# Nanobody mutations against 7,8-dihydroneopterin aldolase

The target was 7,8-dihydroneopterin aldolase from Legionellales.

Target sequence: MSQLLIQQLKVATHIGVHAWEKRILQTVLIDIDLAYDFSNCNDCLDNTLDYALLCEKVTHFVENHQFDLIESLAHALLEYVCTTFALTRVEIRLTKPHAIRNARGITVVVRR

Starting nanobody, numbered sequentially along the chain: EVQLVESGGGLVQAGGSLRLSCVASGIISDDGLYAWYRQPPGNERDWVATIFETLISYADSVKGRFTVSRDNAKNTLYLQMNSLEPEDTATYYCWDVLENIWGQGTLVTVSS

This is the structural model for those sequences.
């Protein structure tokens, strides 16, 4: 079983519990690791996961749904990805960079 | 404010069937993202099934035995459970993923 890694997908969204946070766009970073069987791809896109479409749908989901907590966004995104692409082994790491002044970022990890 | 109430749990013998209901005080619709989870005694919650629009995904352990449906007119999600096994014994929860609201759960006990 092979893995596909989507690294550091940058998406602007409204995220946070405070009203002022909801008025500004903040960038979140999304890492997605998934197990997928590539043994029968035969160098043909129709035989494998369309990662460009996956990234497009993830980007649209995150842009169009607002959450107070990054934990909630990460969990909702996991459900969306797994159902939309029929995937059963997915890990999502969602990072809010600079959420704490003296940390590089805060990351939530959710997996199925 | 949306609330979810599960019902239909109970004691059933192996091989039997139950239908669980999850009634929402708000709107159940095609553009919502809804899931069933279960928590076996002494264990963590396990994913059972997710429904989004016309797409439904099931955990491998319940595929072919469980069916999820949605009745938007009644604001109700259903989980039809057939061919029940003792390993299906758990508290079953419905979850409105986008609103991040869980029901209180309904207990299903499957006797051997």
């Amino acid at each position: 079983m092979s893995q596909l890694l989507i690294q550091q997908l940058k998406v602007a969204t409204h995220i946070g519990v405070h009203a002022w946070e909801k008025r500004i766009l903040q960038t979140v970073l999304i890492d997605i690791d998934l197990a997928y069987d590539f043994s029968n791809c035969n160098d043909c896109l129709d035989n494998t996961l369309d990662y460009a479409l996956l990234c497009e749908k993830v980007t649209h989901f995150v842009e169009n749904h607002q959450f107070d907590l990054i934990e909630s966004l990460a969990h909702a995104l996991l459900e969306y990805v797994c159902t939309t692409f029929a995937l059963t082994r997915v890990e999502i790491r969602l990072t809010k960079p600079h959420a704490i002044r003296n940390a590089r970022g805060i990351t939530v990890v959710v997996r199925r | 404010e949306v609330q979810l109430v599960e019902s239909g749990g109970g004691l059933v013998q192996a091989g039997g069937s139950l239908r669980l209901s999850c009634v929402a005080s708000g709107i159940i619709s095609d553009d919502g993202l809804y899931a069933w989870y279960r928590q076996p005694p002494g264990n963590e919650r396990d994913w059972v099934a997710t429904i989004f629009e016309t797409l439904i995904s099931y955990a491998d352990s319940v595929k072919g035995r469980f069916t999820v449906s949605r009745d938007n007119a009644k604001n109700t999600l259903y989980l039809q459970m057939n061919s029940l096994e003792p390993e299906d014994t758990a508290t079953y929860y419905c979850w409105d993923v986008l609103e991040n609201i869980w029901g209180q759960g309904t207990l299903v006990t499957v006797s051997s």

All structures and changes in binding described here were computed, not measured.

## Thr50→Ile/Val97→Ala

In the starting nanobody, which served as the first reference, CDR2's Thr50 hydrogen-bonded to target Glu79 and touched Thr83, while CDR3's Val97 rested against target Ala76 and Glu79. Predicted binding after Thr50→Ile/Val97→Ala was far worse than that of the reference. The variant could not be placed reliably on the target. Losing the threonine hydroxyl may have mattered, but the two mutations could not be separated.

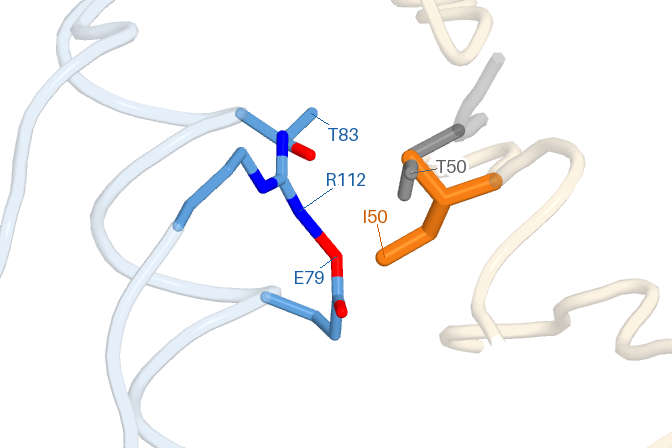
Thr50→Ile near target Glu79, Thr83 and Arg112, with the old side chain in gray, the new one in orange and target residues in blue. Dashes in these pictures mark polar contacts in a single prediction; the text goes by what most predictions agree on, which may be fewer bonds.

## Leu98→Gln

Leu98 in the nanobody's CDR3 lay against target Phe61 and His65. Swapping it for glutamine was a predicted loss for binding. Gln98 still touched His65 and added a hydrogen bond to it, but no longer reached Phe61. The polar contact was probably poor payment for giving up a hydrophobic one with the aromatic ring.

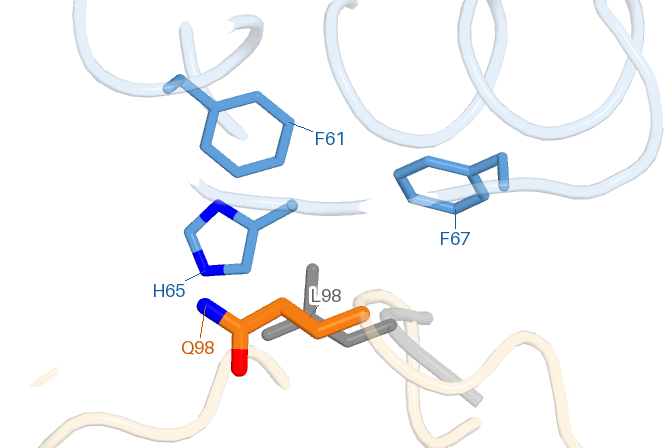
Leu98→Gln beside target Phe61, His65 and Phe67.

## Trp95→Tyr

Trp95, also in CDR3, leaned on His75 and Glu79 of a target helix. Tyrosine here was predicted to weaken binding severely, and no convincing bound arrangement emerged. Tyrosine is still aromatic, but its smaller ring likely could not cover the same stretch of helix as the indole.

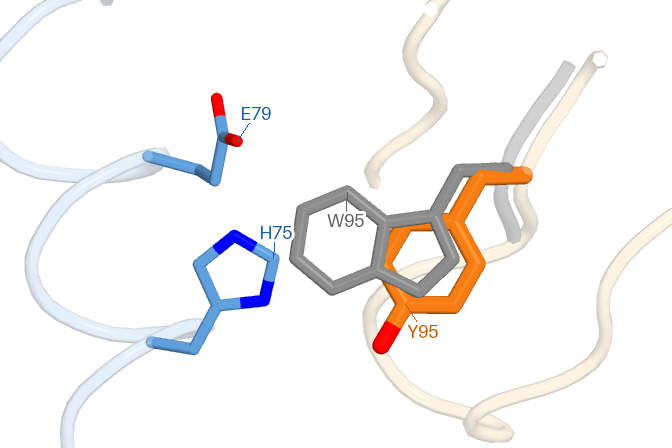
Trp95→Tyr with target His75 and Glu79.

## Val97→Gln

This variant changed only the nanobody's Val97, which contacted target Ala76 and Glu79. Glutamine greatly weakened modelled binding to the target. With no trustworthy complex to inspect, a plausible reading was that the longer side chain had too little room against the helix.

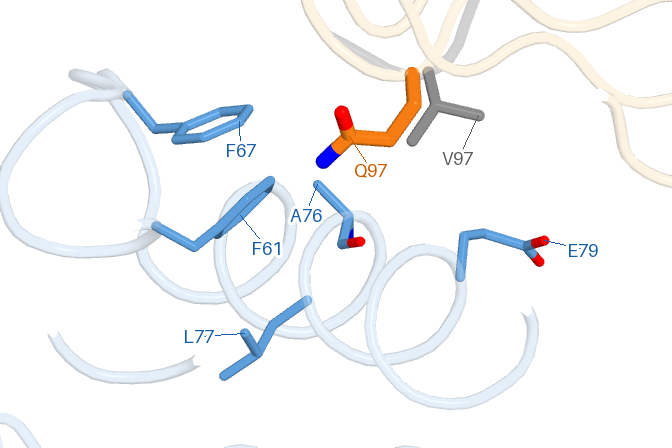
Val97→Gln, overlaid on the reference pose, among target Phe61, Phe67, Ala76, Leu77 and Glu79.

## Leu55→Lys/Asn100→Asp

Leu55 in CDR2 only grazed target Thr83 and Thr84, and Asn100 in CDR3 hydrogen-bonded to target Ser72. The prediction for the pair came out as an improvement, and both mutations entered the reference.

Lys55 settled against Thr84, while Asp100 kept the bond to Ser72 and also nestled against it. Lysine's reach may have helped, and a carboxylate is a good acceptor for a serine hydroxyl. Neither mutation was tested alone, so the credit stayed shared.

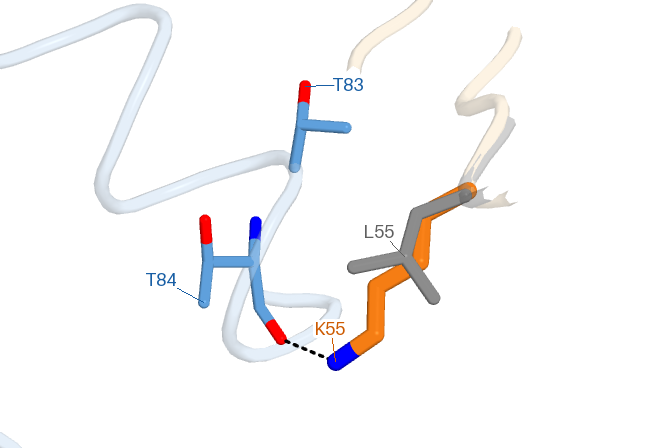
Leu55→Lys next to target Thr83 and Thr84.

## Ala35→Pro

The nanobody's Ala35, at the end of CDR1, made marginal contact with target Glu79. Basically, proline pushed predicted binding sharply downward. Pro35 did sit against Glu79, so the contacts did not explain the drop. Proline restricts the backbone and lacks an amide hydrogen, which may have disturbed the strand supporting the binding face.

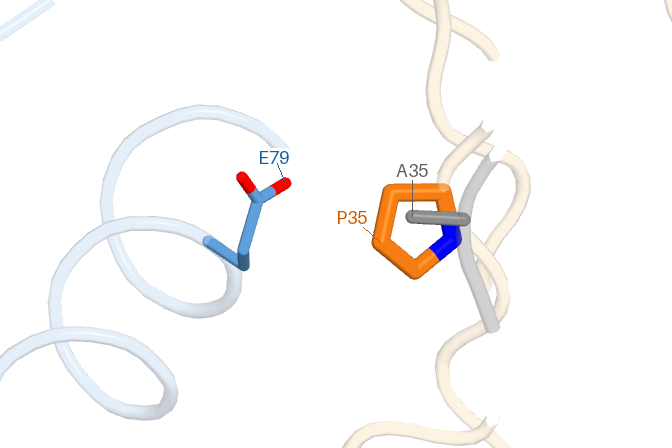
Ala35→Pro and target Glu79.

## Leu98→Ile

Here the nanobody's Leu98, next to target Phe61 and His65, became its isomer. Computed binding was on par with that of the reference, which kept leucine. Ile98 held both contacts, suggesting that an aliphatic side chain of the same size could do the job despite different branching.

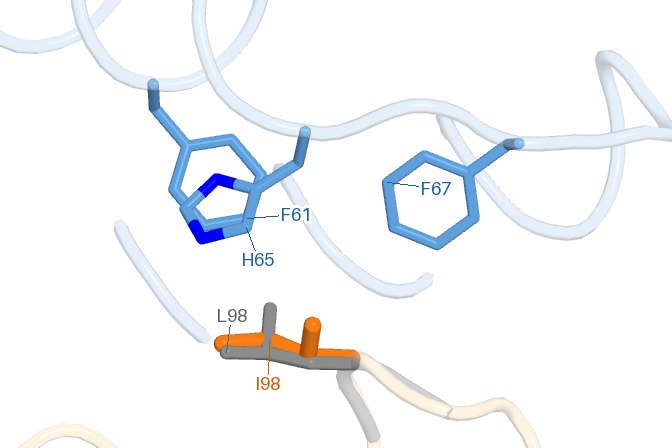
Leu98→Ile facing target Phe61, His65 and Phe67.

## Thr50→Val

The nanobody's Thr50 offered a hydrogen bond to target Glu79 and a contact with Thr83. Valine, nearly the same shape but without the hydroxyl, was a loss for predicted binding.

Val50 touched both target residues but could not make the bond, and the nanobody's Leu33, Trp95 and Val97 all lost their contact with Glu79. The hydroxyl therefore seemed to hold the glutamate where its other neighbors could pack around it. That would also fit the earlier variant carrying Ile50.

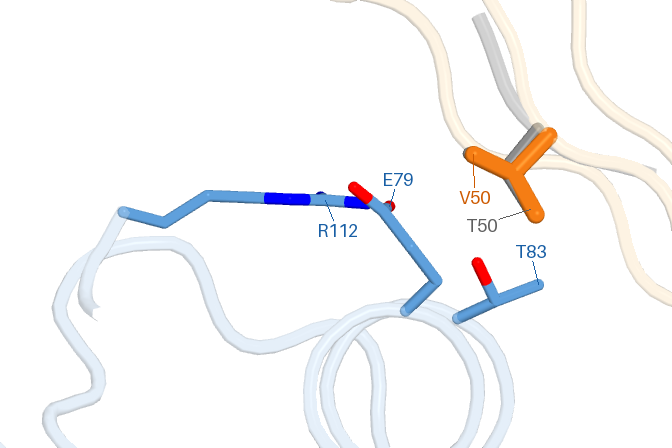
Thr50→Val with target Glu79, Thr83 and Arg112.

## Leu98→Val

This mutation took one carbon from the nanobody's Leu98, the partner of target Phe61 and His65. It was predicted to weaken binding. Val98 still reached both residues, so no missing partner accounted for the result. Since isoleucine had been tolerated, the likely issue was less complete filling of the space.

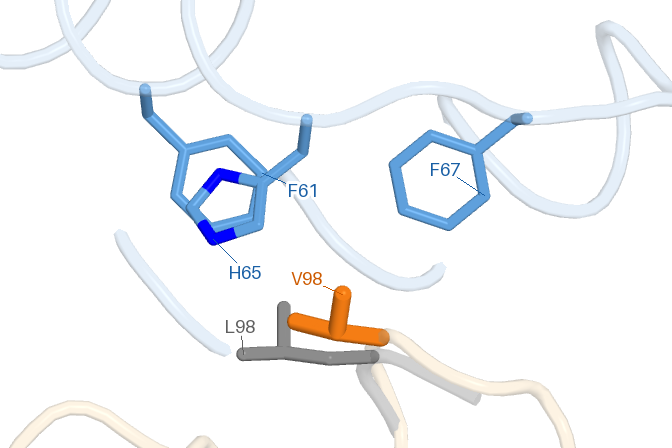
Leu98→Val near target Phe61, His65 and Phe67.

## Leu98→Trp

The same leucine, between target Phe61 and His65, was next replaced with a large aromatic. Tryptophan drastically weakened computed binding to the target, leaving no dependable pose. The indole was probably too bulky. Together, the substitutions pointed to a site that wanted a hydrophobic group of about leucine's size.

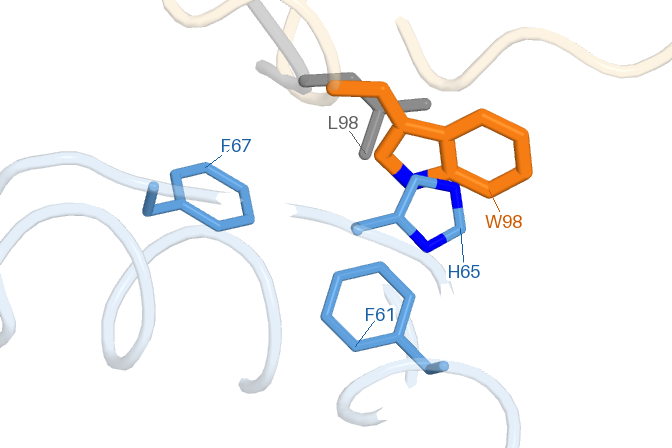
Leu98→Trp alongside target Phe61, His65 and Phe67.

## Val97→Gly

Glycine removed the side chain with which the nanobody's Val97 touched target Ala76 and Glu79. In sum, this was a predicted improvement, and Gly97 was carried into the reference.

Gly97 itself only brushed target Phe67 and Ala76, and the gains appeared elsewhere. The nanobody's Leu33 now reached Ala76, and its framework Tyr37 both hydrogen-bonded to and lay against target His75. Removing the valine may have let the nanobody seat more closely on the helix, consistent with the glutamine result. Glycine's backbone freedom could also have helped.

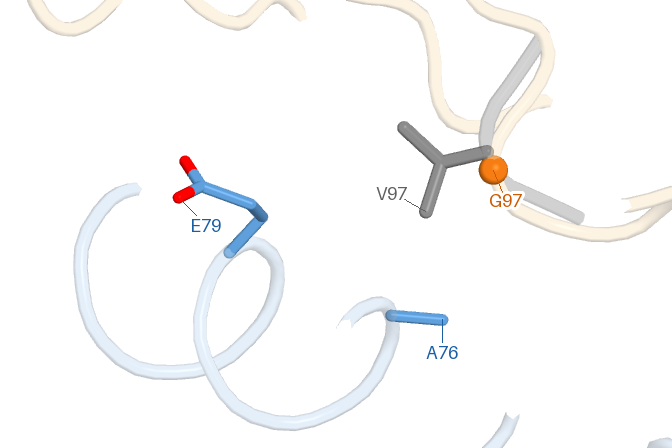
Val97→Gly by target Ala76 and Glu79.

## Gly32→Ser/Leu98→Ile

Gly32 in CDR1 had no consistent target contact, while Leu98 in CDR3 sat against target Phe61 and His65. The pair pushed modelled binding downward.

Ser32 made no lasting contact either, and Ile98 kept both partners, so the contacts offered no explanation. Isoleucine's earlier neutrality cast suspicion on the serine, perhaps through loop shape, but that test had preceded the change to neighboring Gly97.

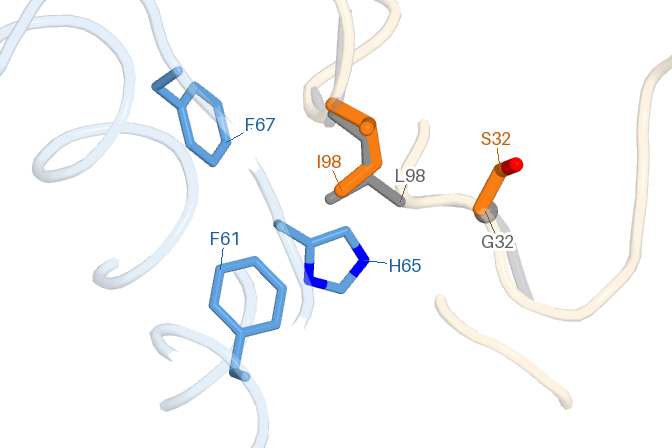
Gly32→Ser/Leu98→Ile, with target Phe61, His65 and Phe67 drawn.

## Leu33→Met/Leu98→Thr

Leu33 in CDR1 covered target Ala76, Glu79 and Tyr80, and Leu98 in CDR3 met target Phe61 and His65. With both replaced, predicted binding was far worse than the reference's, and the variant had no credible docked position. Threonine is small and polar, two traits that had fared poorly at position 98. Methionine's share in the loss remained unknown.

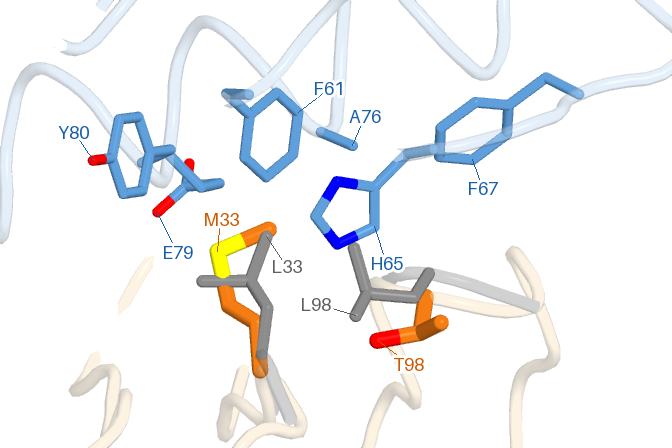
Leu33→Met/Leu98→Thr among target Phe61, His65, Phe67, Ala76, Glu79 and Tyr80.

## Ile56→Val

Ile56 in CDR2 only skimmed target Thr83. Shortening it to valine was binding-neutral in the prediction, and the reference retained isoleucine. Val56 made the same faint contact. The nanobody's Tyr37 lost its packing against target His75, apparently at little cost, and the extra methyl at position 56 seemed dispensable.

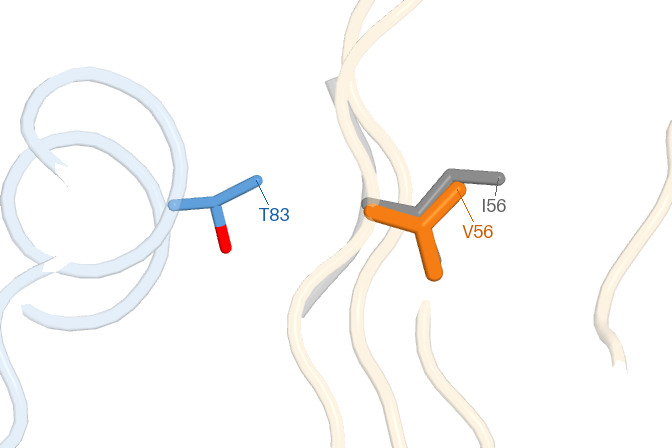
Ile56→Val near target Thr83.

## Asp100→Gly

The nanobody's Asp100 touched target Ser72 and hydrogen-bonded to it. Replacing it with glycine weakened predicted binding. Gly100 had no stable contact with the target, so the Ser72 interaction was probably worth having, although extra loop flexibility may also have cost something. This did not settle whether aspartate beat the original asparagine.

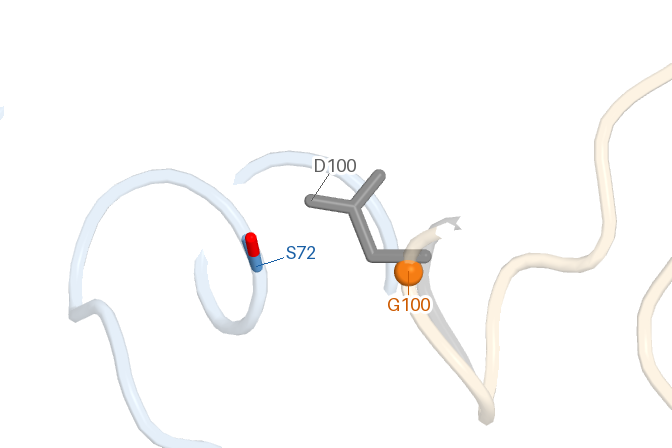
Asp100→Gly and target Ser72.

## Leu33→Ile/Leu98→Ile

Two nanobody leucines became isoleucines: Leu33, against target Ala76, Glu79 and Tyr80, and Leu98, against target Phe61 and His65. The combination was predicted to weaken binding to the target.

Ile98 preserved its contacts. Ile33 kept Tyr80 and picked up Phe61, but left Ala76 and Glu79. Branching nearer the backbone may have fitted the helix less well at position 33, though that mutation was not isolated.

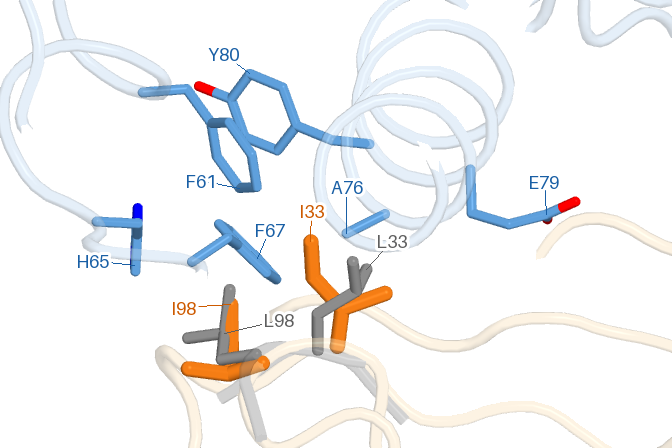
Leu33→Ile/Leu98→Ile with target Phe61, His65, Phe67, Ala76, Glu79 and Tyr80.

## Lys55→Glu/Gly97→Ser

In the reference, Lys55 lay along target Thr84 and hydrogen-bonded to its backbone, while Gly97 lightly touched target Phe67 and Ala76. The computed verdict on this pair was a major setback, with no reliable complex.

Glutamate cannot donate a hydrogen bond to a backbone carbonyl as lysine can, and serine put a side chain back where removing one had helped. Either or both could have been responsible.

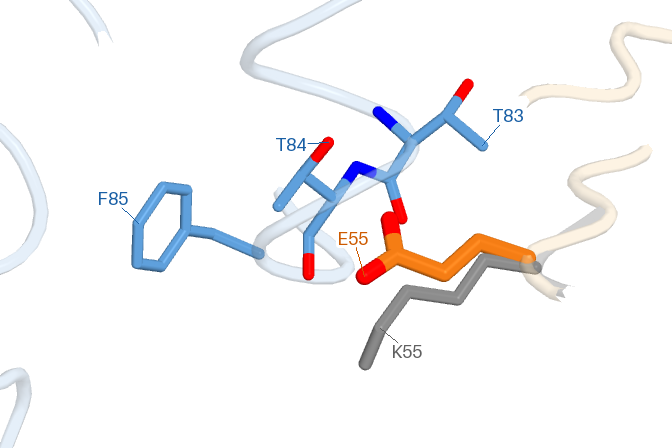
Lys55→Glu, superposed on the reference pose, near target Thr83, Thr84 and Phe85.

## Ile56→Asn

This variant made the nanobody's Ile56, a glancing neighbor of target Thr83, polar. Basically, asparagine pushed expected binding downward.

Asn56 still grazed Thr83, and the nanobody's Tyr37 lost its packing against target His75. Valine had caused that same loss with no clear penalty, so the contacts did not explain the difference. A branched hydrophobic residue may simply have supported the shape of CDR2 better.

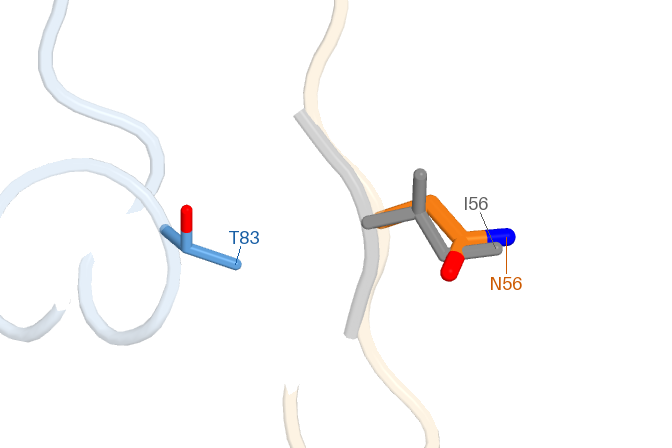
Ile56→Asn beside target Thr83.

## Lys55→Arg/Leu98→Trp

The nanobody's Lys55 contacted target Thr84, including a hydrogen bond to its backbone, and Leu98 rested on target Phe61 and His65. Binding after both mutations was predicted to be far below that of the reference, and the pose was too uncertain to read. Trp98 alone had caused a large loss earlier, so the result said little about arginine.

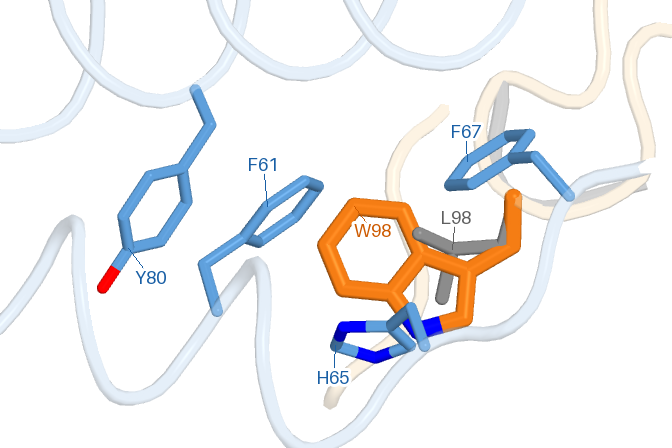
Leu98→Trp, overlaid on the reference pose, with target Phe61, His65, Phe67 and Tyr80.

## The resulting design and what the target wants

The best design carried Leu55→Lys/Val97→Gly/Asn100→Asp. It was predicted to bind far better than the starting nanobody, with moderate confidence in the modelled interface.

Final sequence: EVQLVESGGGLVQAGGSLRLSCVASGIISDDGLYAWYRQPPGNERDWVATIFETKISYADSVKGRFTVSRDNAKNTLYLQMNSLEPEDTATYYCWDGLEDIWGQGTLVTVSS

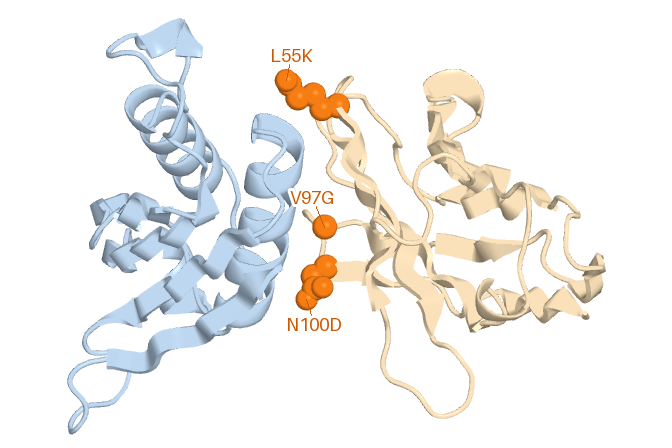
The whole final complex, with the target in pale blue, the nanobody in pale orange and the side chains that differ from the start as orange spheres.

The interface centered on the target's helical stretch from Ser72 to Thr84. The nanobody's Leu33 and Trp95 covered Ala76 and Glu79, Thr50 and Trp47 hydrogen-bonded to Glu79, and Tyr37, Trp95 and Trp102 gathered around His75. Nanobody Leu33 and Phe52 met target Tyr80, while Ser57 hydrogen-bonded to target Thr83 and Arg112.

On the nanobody, the predictions favored a hydroxyl at position 50, tryptophan at 95, glycine at 97 and a leucine-sized aliphatic at 98, facing target Phe61 and His65. At the ends of the helical stretch, they favored a hydrogen-bonding side chain at 100 for Ser72 and, as part of a pair with Asp100, lysine at 55 for Thr84. Position 56 did best with isoleucine or valine.

They argued against proline at 35, valine at 50, asparagine at 56, tyrosine at 95, added bulk at 97, glycine at 100, and polar, smaller or much larger residues at 98. Gly32 and Leu33 also looked safer left alone, though that evidence came only from double mutants.